# Fitting a minibinder to a P-II protein

The binder covers a largely hydrophobic surface on a clostridial P-II family nitrogen regulatory protein: the face of a β-sheet, an exposed strand edge and a neighboring helix.

Target sequence: MNNHLIDNVEYLILIAGRKQKDALLSKICDIDCRIVNTIYGKGTVKCSYLMDMLGFVPEENKVIITCILPKDKTDAIFKILLNEFDFGRPNTGIAFTLPILGMAF

Starting 77-residue binder: DEIELEIHDGDGAVTLTLRQRIDRDDLPKARALIFAARSIALGFASQHPDVDATVDYTREDGELTARITIRPKDERQ

All structures and binding outcomes here are computed, not measured. Each round makes substitutions in the working design, the best binder so far.

## Round 1

E6K changes binder Glu6, which grazes target Lys42, and S39V changes Ser39, which rests on target Tyr11. Is the variant predicted to at least match the working design?

No, it falls far short. Lys6 still grazes Lys42. Val39 adds target Ile13 and Leu98, but binder Ile40 loses Ile13, so the branched valine may crowd its neighbor.

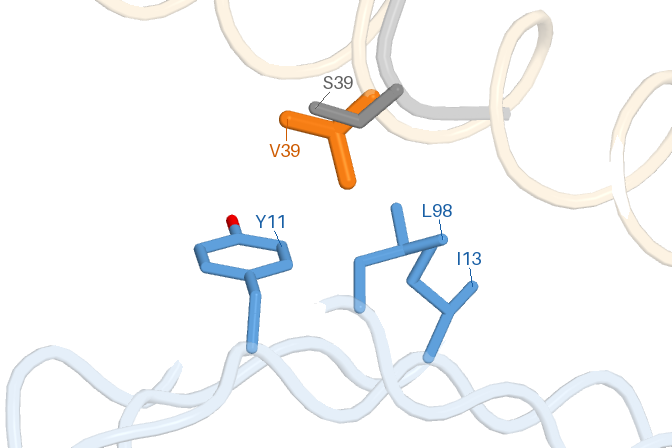
S39V near Tyr11, Ile13 and Leu98, with the old side chain gray, the new one orange and target residues blue. The close-ups each come from a single predicted structure, whose polar contacts are dashed; some don't hold up in repeat predictions, and the text doesn't count them.

## Round 2

E2L, L5T and D9N come together. Glu2 brushes target Tyr40. Leu5 pairs its backbone with target Tyr40 and Lys42 and packs against Tyr40, Gly41 and Ile64. Asp9 hydrogen-bonds to target Ser48 and touches Met51. Is predicted binding tightened or loosened?

Greatly loosened, with no reliable pose. Threonine may cover the strand edge poorly, though any of the substitutions could be responsible.

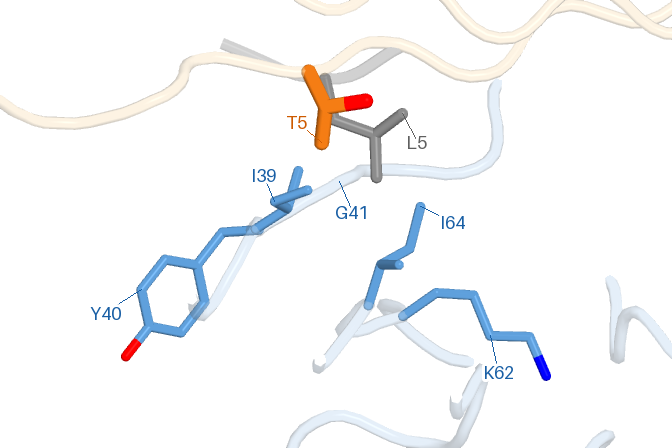
L5T beside target Tyr40, Gly41 and Ile64.

## Round 3

E4S replaces a glutamate skimming target Tyr40, and S46R a serine with no steady contact. Does the modelled variant hold on as well as before?

Yes, and better, so both substitutions enter the working design. Ser4 still skims Tyr40, while Arg46 reaches target Leu98 and binder Phe35 gains target Met103. Arginine's long hydrocarbon stem may help, despite binder Ile7 losing its backbone bond to target Thr44.

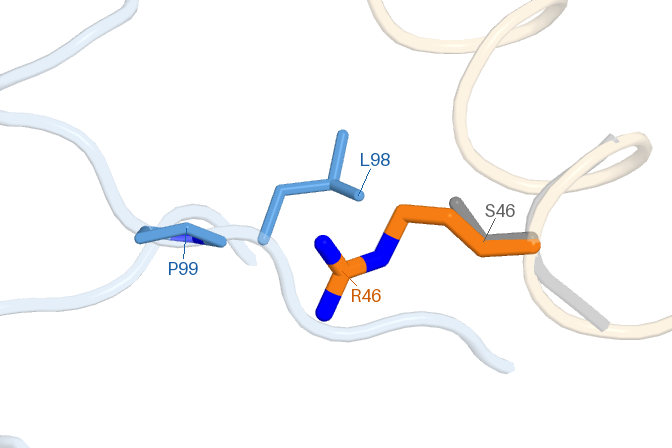
S46R near target Leu98 and Pro99.

## Round 4

D9E lengthens the aspartate bonded to target Ser48, and H48F replaces a histidine lying on target Leu54. How does predicted binding shift, if at all?

It shifts downward. Glu9 keeps target Met51 but loses Ser48. Phe48 adds target Phe96, yet binder Gln47 loses its hydrogen bond to the backbone of target Ala95. These polar losses may outweigh the extra packing and a restored bond to target Thr44.

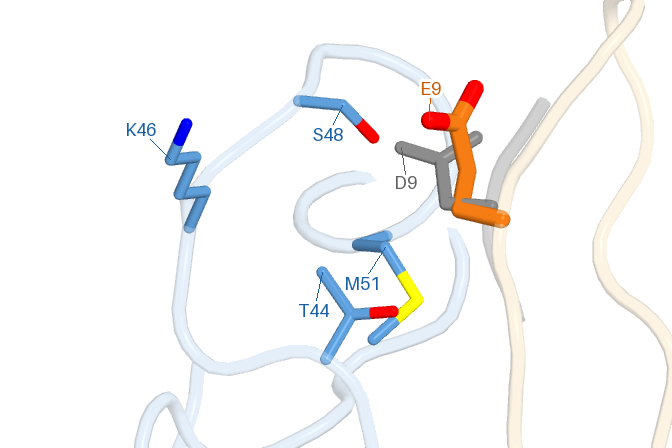
D9E near target Ser48 and Met51.

## Round 5

I40L, F44H and V51A alter Ile40, on target Ile13; Phe44, nestled among target Ile15, Leu54, Phe56, Ile94 and Phe96; and Val51, barely reaching the target helix. Is the variant expected to equal the working design?

No, it falls well below, without a dependable pose. Polar histidine plausibly suits that greasy pocket badly, but its effect is not isolated.

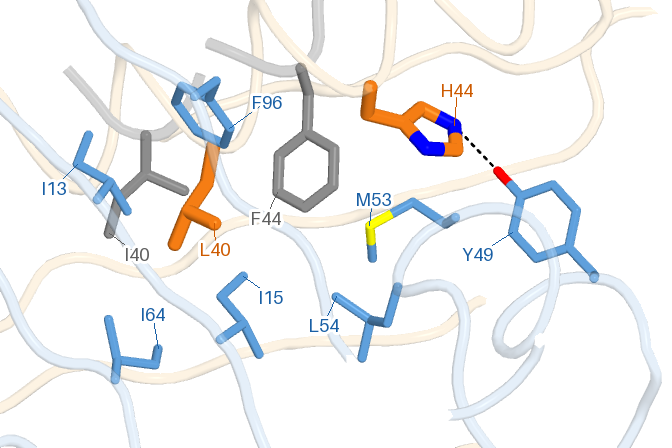
F44H and I40L near target Ile13, Ile15, Leu54 and Phe96.

## Round 6

S39M replaces the serine on target Tyr11, and F44I the pocket's phenylalanine. Does modelled binding tighten or loosen?

It loosens sharply. Met39 adds target Leu98, but Ile44 retains only Phe96 of the pocket. Hydrophobicity alone seems insufficient without the ring's reach.

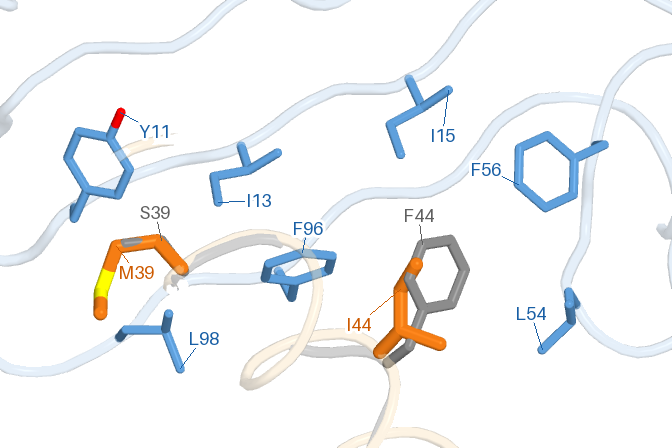
F44I and S39M near target Tyr11, Phe56, Phe96 and Leu98.

## Round 7

F44I in the pocket now accompanies I40M, at the contact with target Ile13. Is the predicted hold as good as before?

No, it is far weaker, and no convincing pose emerges. An underfilled pocket is again a likely contributor.

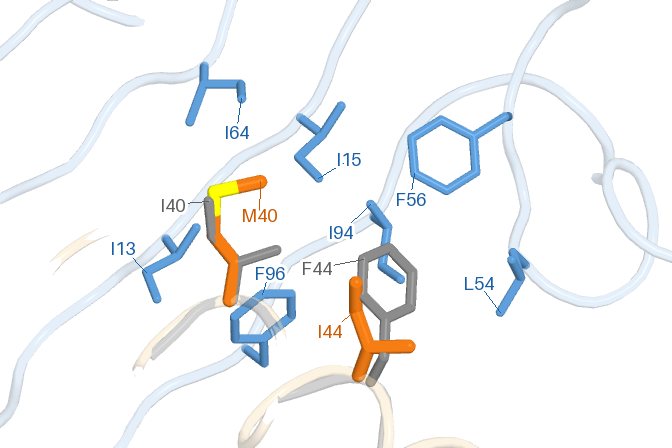
F44I and I40M near target Ile13, Ile15 and Phe96.

## Round 8

V14F enlarges a valine surrounded by target Leu50, Met51, Leu54 and Phe56, while V51I enlarges one grazing the same helix. Which way, if any, does computed binding move?

Steeply downward, leaving the pose uncertain. The snug space around binder position 14 may have no room for a ring.

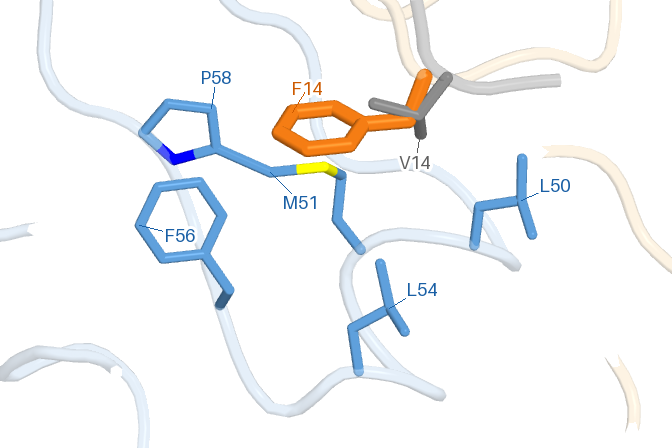
V14F among target Leu50, Met51, Leu54 and Phe56.

## Round 9

I7V, L16E and I70E are next. Ile7 bonds to the backbone of target Lys42 and touches Phe56 and Lys62. Leu16 also meets target Phe56, and Ile70 meets Leu54. Does the variant reach the working design's predicted level?

No, it misses widely and lacks a reliable pose. Burying glutamates against hydrophobic residues is probably costly.

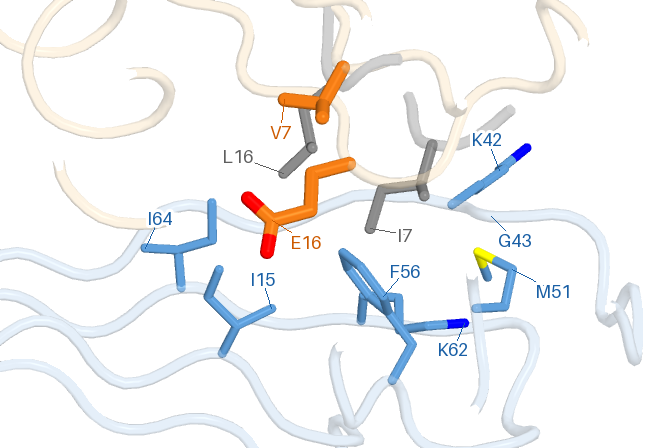
I7V and L16E, overlaid on the working design's pose, near target Phe56, Lys62 and Ile64.

## Round 10

R31M changes an arginine brushing target Phe105, and H48F again replaces the histidine on target Leu54. Is the computed interaction tighter or looser?

Looser. Met31 makes no steady contact, Phe48 keeps Leu54, and binder Phe35 and Arg46 lose target Met103 and Leu98. Binder Gln47 loses its Ala95 bond as in round 4, suggesting that His48 helps support it.

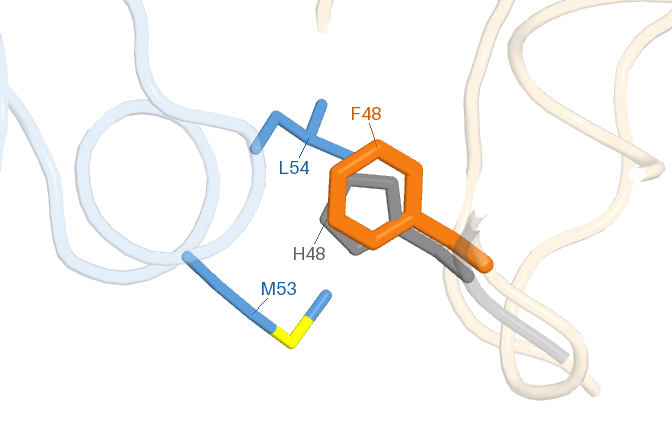
H48F beside target Met53 and Leu54.

## Round 11

E6K returns beside target Lys42, with L42M changing the leucine on target Leu98. Is the variant predicted to hold on as well?

Yes, about equally, and the working design stays unchanged. Lys6 and Met42 keep the old contacts. This apparent tolerance points to S39V as the likelier problem in round 1.

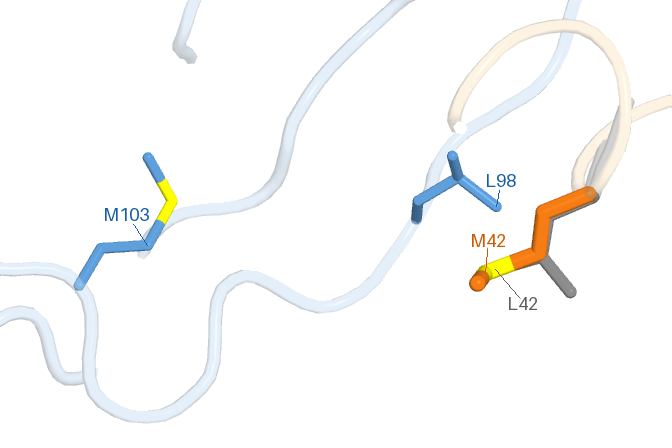
L42M near target Leu98 and Met103.

## Round 12

F44M alters the pocket residue, and I70N the isoleucine on target Leu54. What shift, if any, is expected in binding?

A large drop, with no trustworthy pose. Flexible methionine and polar asparagine may both cover the patch around Leu54 poorly.

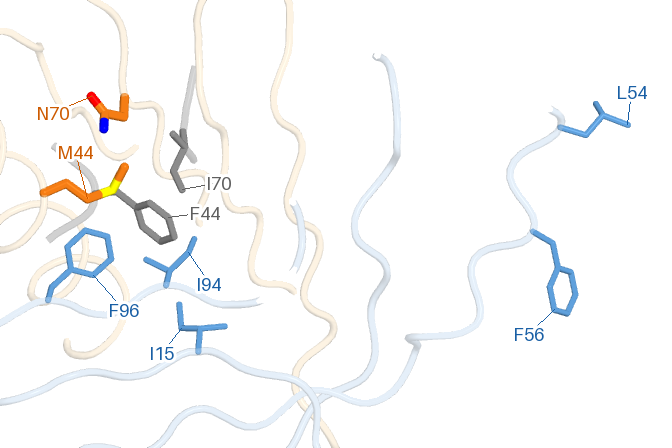
F44M and I70N near target Leu54, Phe56 and Phe96.

## Round 13

I7Y, D9N and L18V change Ile7, against target Phe56 and Lys62; Asp9, bonded to target Ser48; and Leu18, grazing target Ile39. Does predicted binding at least equal the working design's?

No, it falls far short, and the pose is unresolved. Tyrosine may be too bulky, although D9N also appeared in round 2 and remains suspect.

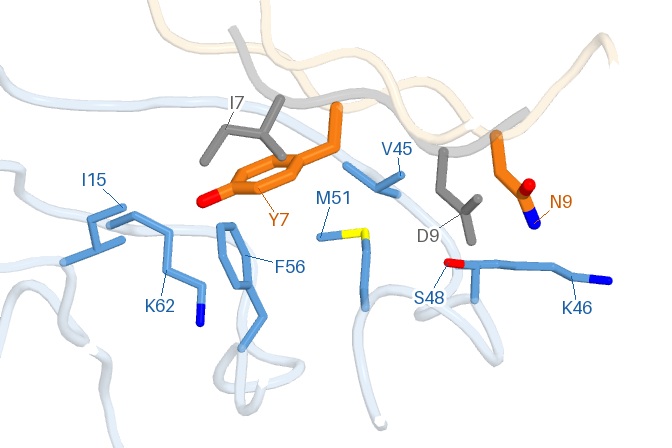
I7Y and D9N near target Ser48, Met51, Phe56 and Lys62.

## Round 14

L5M changes the leucine on target Gly41 and Ile64, and I40L the isoleucine on target Ile13. Is binding expected to tighten or loosen?

It loosens considerably. Met5 keeps the backbone pairing and adds packing on target Tyr40 and Lys62. Leu40 trades Ile13 for Ile64, and binder Phe35 loses target Met103. Isoleucine's shape may matter at position 40, since every variant replacing it has fared poorly.

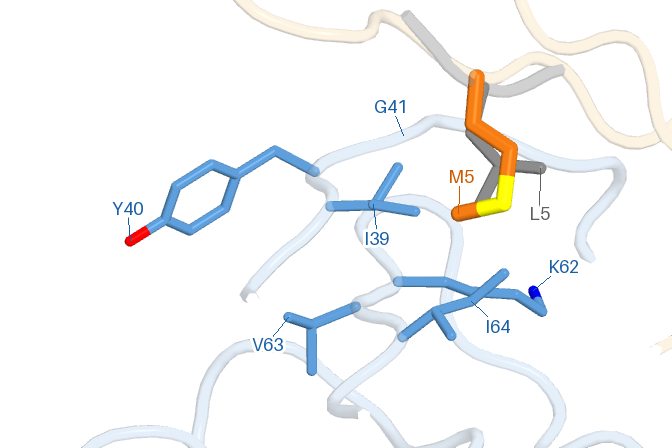
L5M beside target Tyr40, Gly41, Lys62 and Ile64.

## Round 15

I7D replaces the isoleucine on target Phe56 and Lys62, and L42E the leucine on target Leu98. Does the modelled binder keep its grip?

No, it holds far less well and finds no credible pose. Both substitutions put charge on hydrophobic contacts, which nearby Lys62 apparently cannot offset.

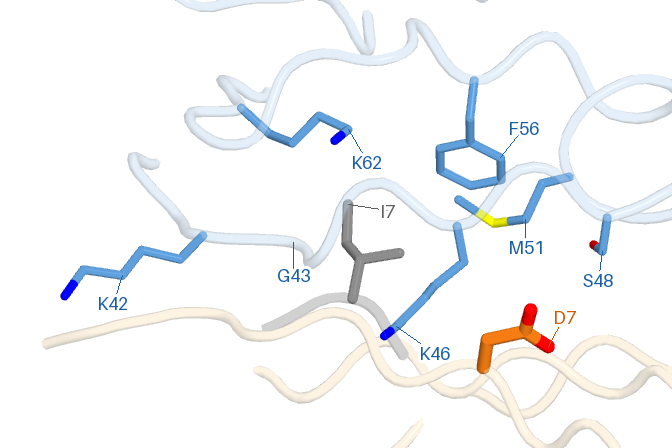
I7D, overlaid on the working design's pose, near target Met51, Phe56 and Lys62.

## Round 16

L5F changes the leucine on target Gly41 and Ile64, and P72L a proline on target Leu50. How does predicted binding respond?

It shifts upward, and both substitutions join the working design. Phe5 preserves the backbone pairing and spreads over target Ile39, Tyr40, Gly41, Lys62, Val63 and Ile64. Leu72 adds target Met53. Binder Leu16 moves from target Phe56 to Ile64, and Arg46 leaves Leu98. Glycine, lacking a side chain, probably leaves room for the ring, though either substitution could drive the gain.

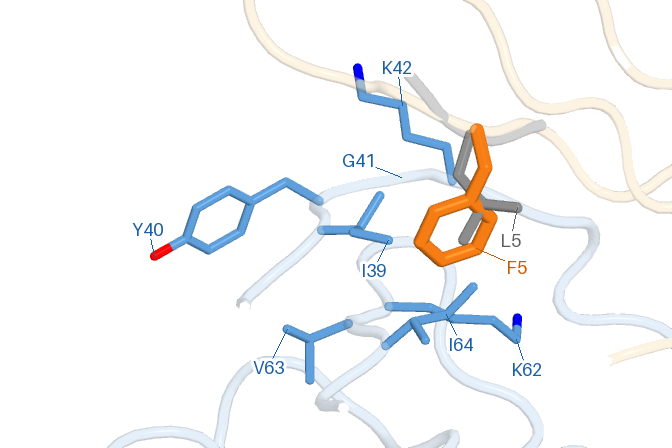
L5F beside target Ile39, Gly41, Lys62 and Ile64.

## Round 17

I3A, I7V and D50E change Ile3, on target Ile39; Ile7, now on target Met51, Phe56 and Lys62; and Asp50, with no steady contact. Is the variant predicted to match the working design?

Yes, it surpasses it and becomes the working design. Ala3 keeps Ile39, Val7 keeps its packing and regains the backbone bond to target Thr44, and Glu50 reaches target Met53. Binder Leu16 and Arg46 recover Phe56 and Leu98. Smaller valine may let the strands settle closer, which would point to the glutamates as round 9's problem.

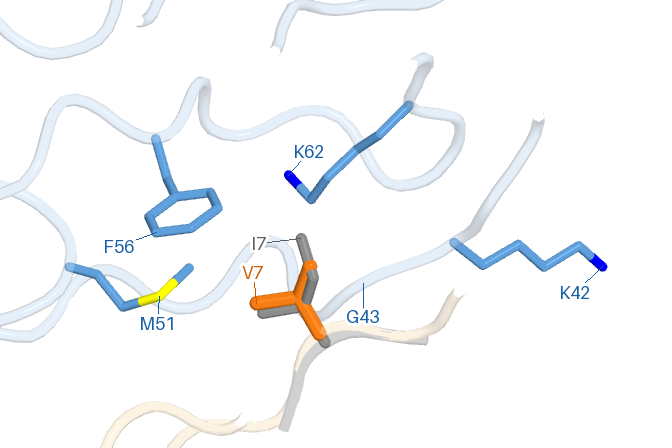
I7V near target Lys42, Met51, Phe56 and Lys62.

## Round 18

E6Y, L42I and G43T alter Glu6, grazing target Lys42; Leu42, on target Leu98; and Gly43, skimming target Phe96 and Leu98. Is modelled binding tightened or loosened?

Greatly loosened, with no reliable pose. Branched residues may strain the binder's helix or crowd the target's sheet, though tyrosine could also contribute.

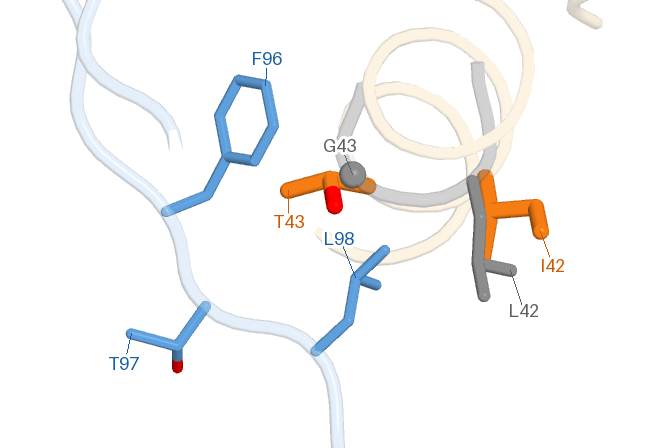
G43T and L42I near target Phe96, Thr97 and Leu98.

## What this target wants

The best design comes from round 17 and carries I3A, E4S, L5F, I7V, S46R, D50E and P72L. It has a confidently modelled interface and is predicted to bind far better than the start.

Final sequence: DEASFEVHDGDGAVTLTLRQRIDRDDLPKARALIFAARSIALGFARQHPEVDATVDYTREDGELTARITIRLKDERQ

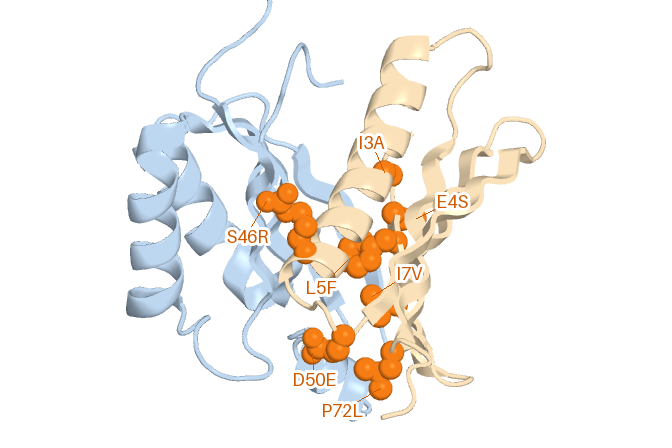
The final complex, with the target pale blue, the binder pale orange and side chains that differ from the start as orange spheres.

Because the substitutions came in groups, individual preferences remain inferences. The predictions favor a binder strand paired with target Tyr40, Lys42 and Thr44, carrying an aromatic ring at binder position 5 and a compact hydrophobic residue at 7. They favor keeping binder Phe44 in the pocket around target Phe56 and Phe96, with Ile40 on target Ile13. Binder Val14, Leu16, Ile70 and Leu72 supply hydrophobic cover for the target helix and Phe56, while longer side chains at 46 and 50 reach the rim.

The predictions also favor preserving the hydrogen bonds from binder Asp9 to target Ser48 and from binder Gln47 to target Ala95, along with binder His48. They disfavor charge at binder positions 7, 16, 42 and 70, added bulk at 14, 39 and 43, and each tested replacement of Phe44.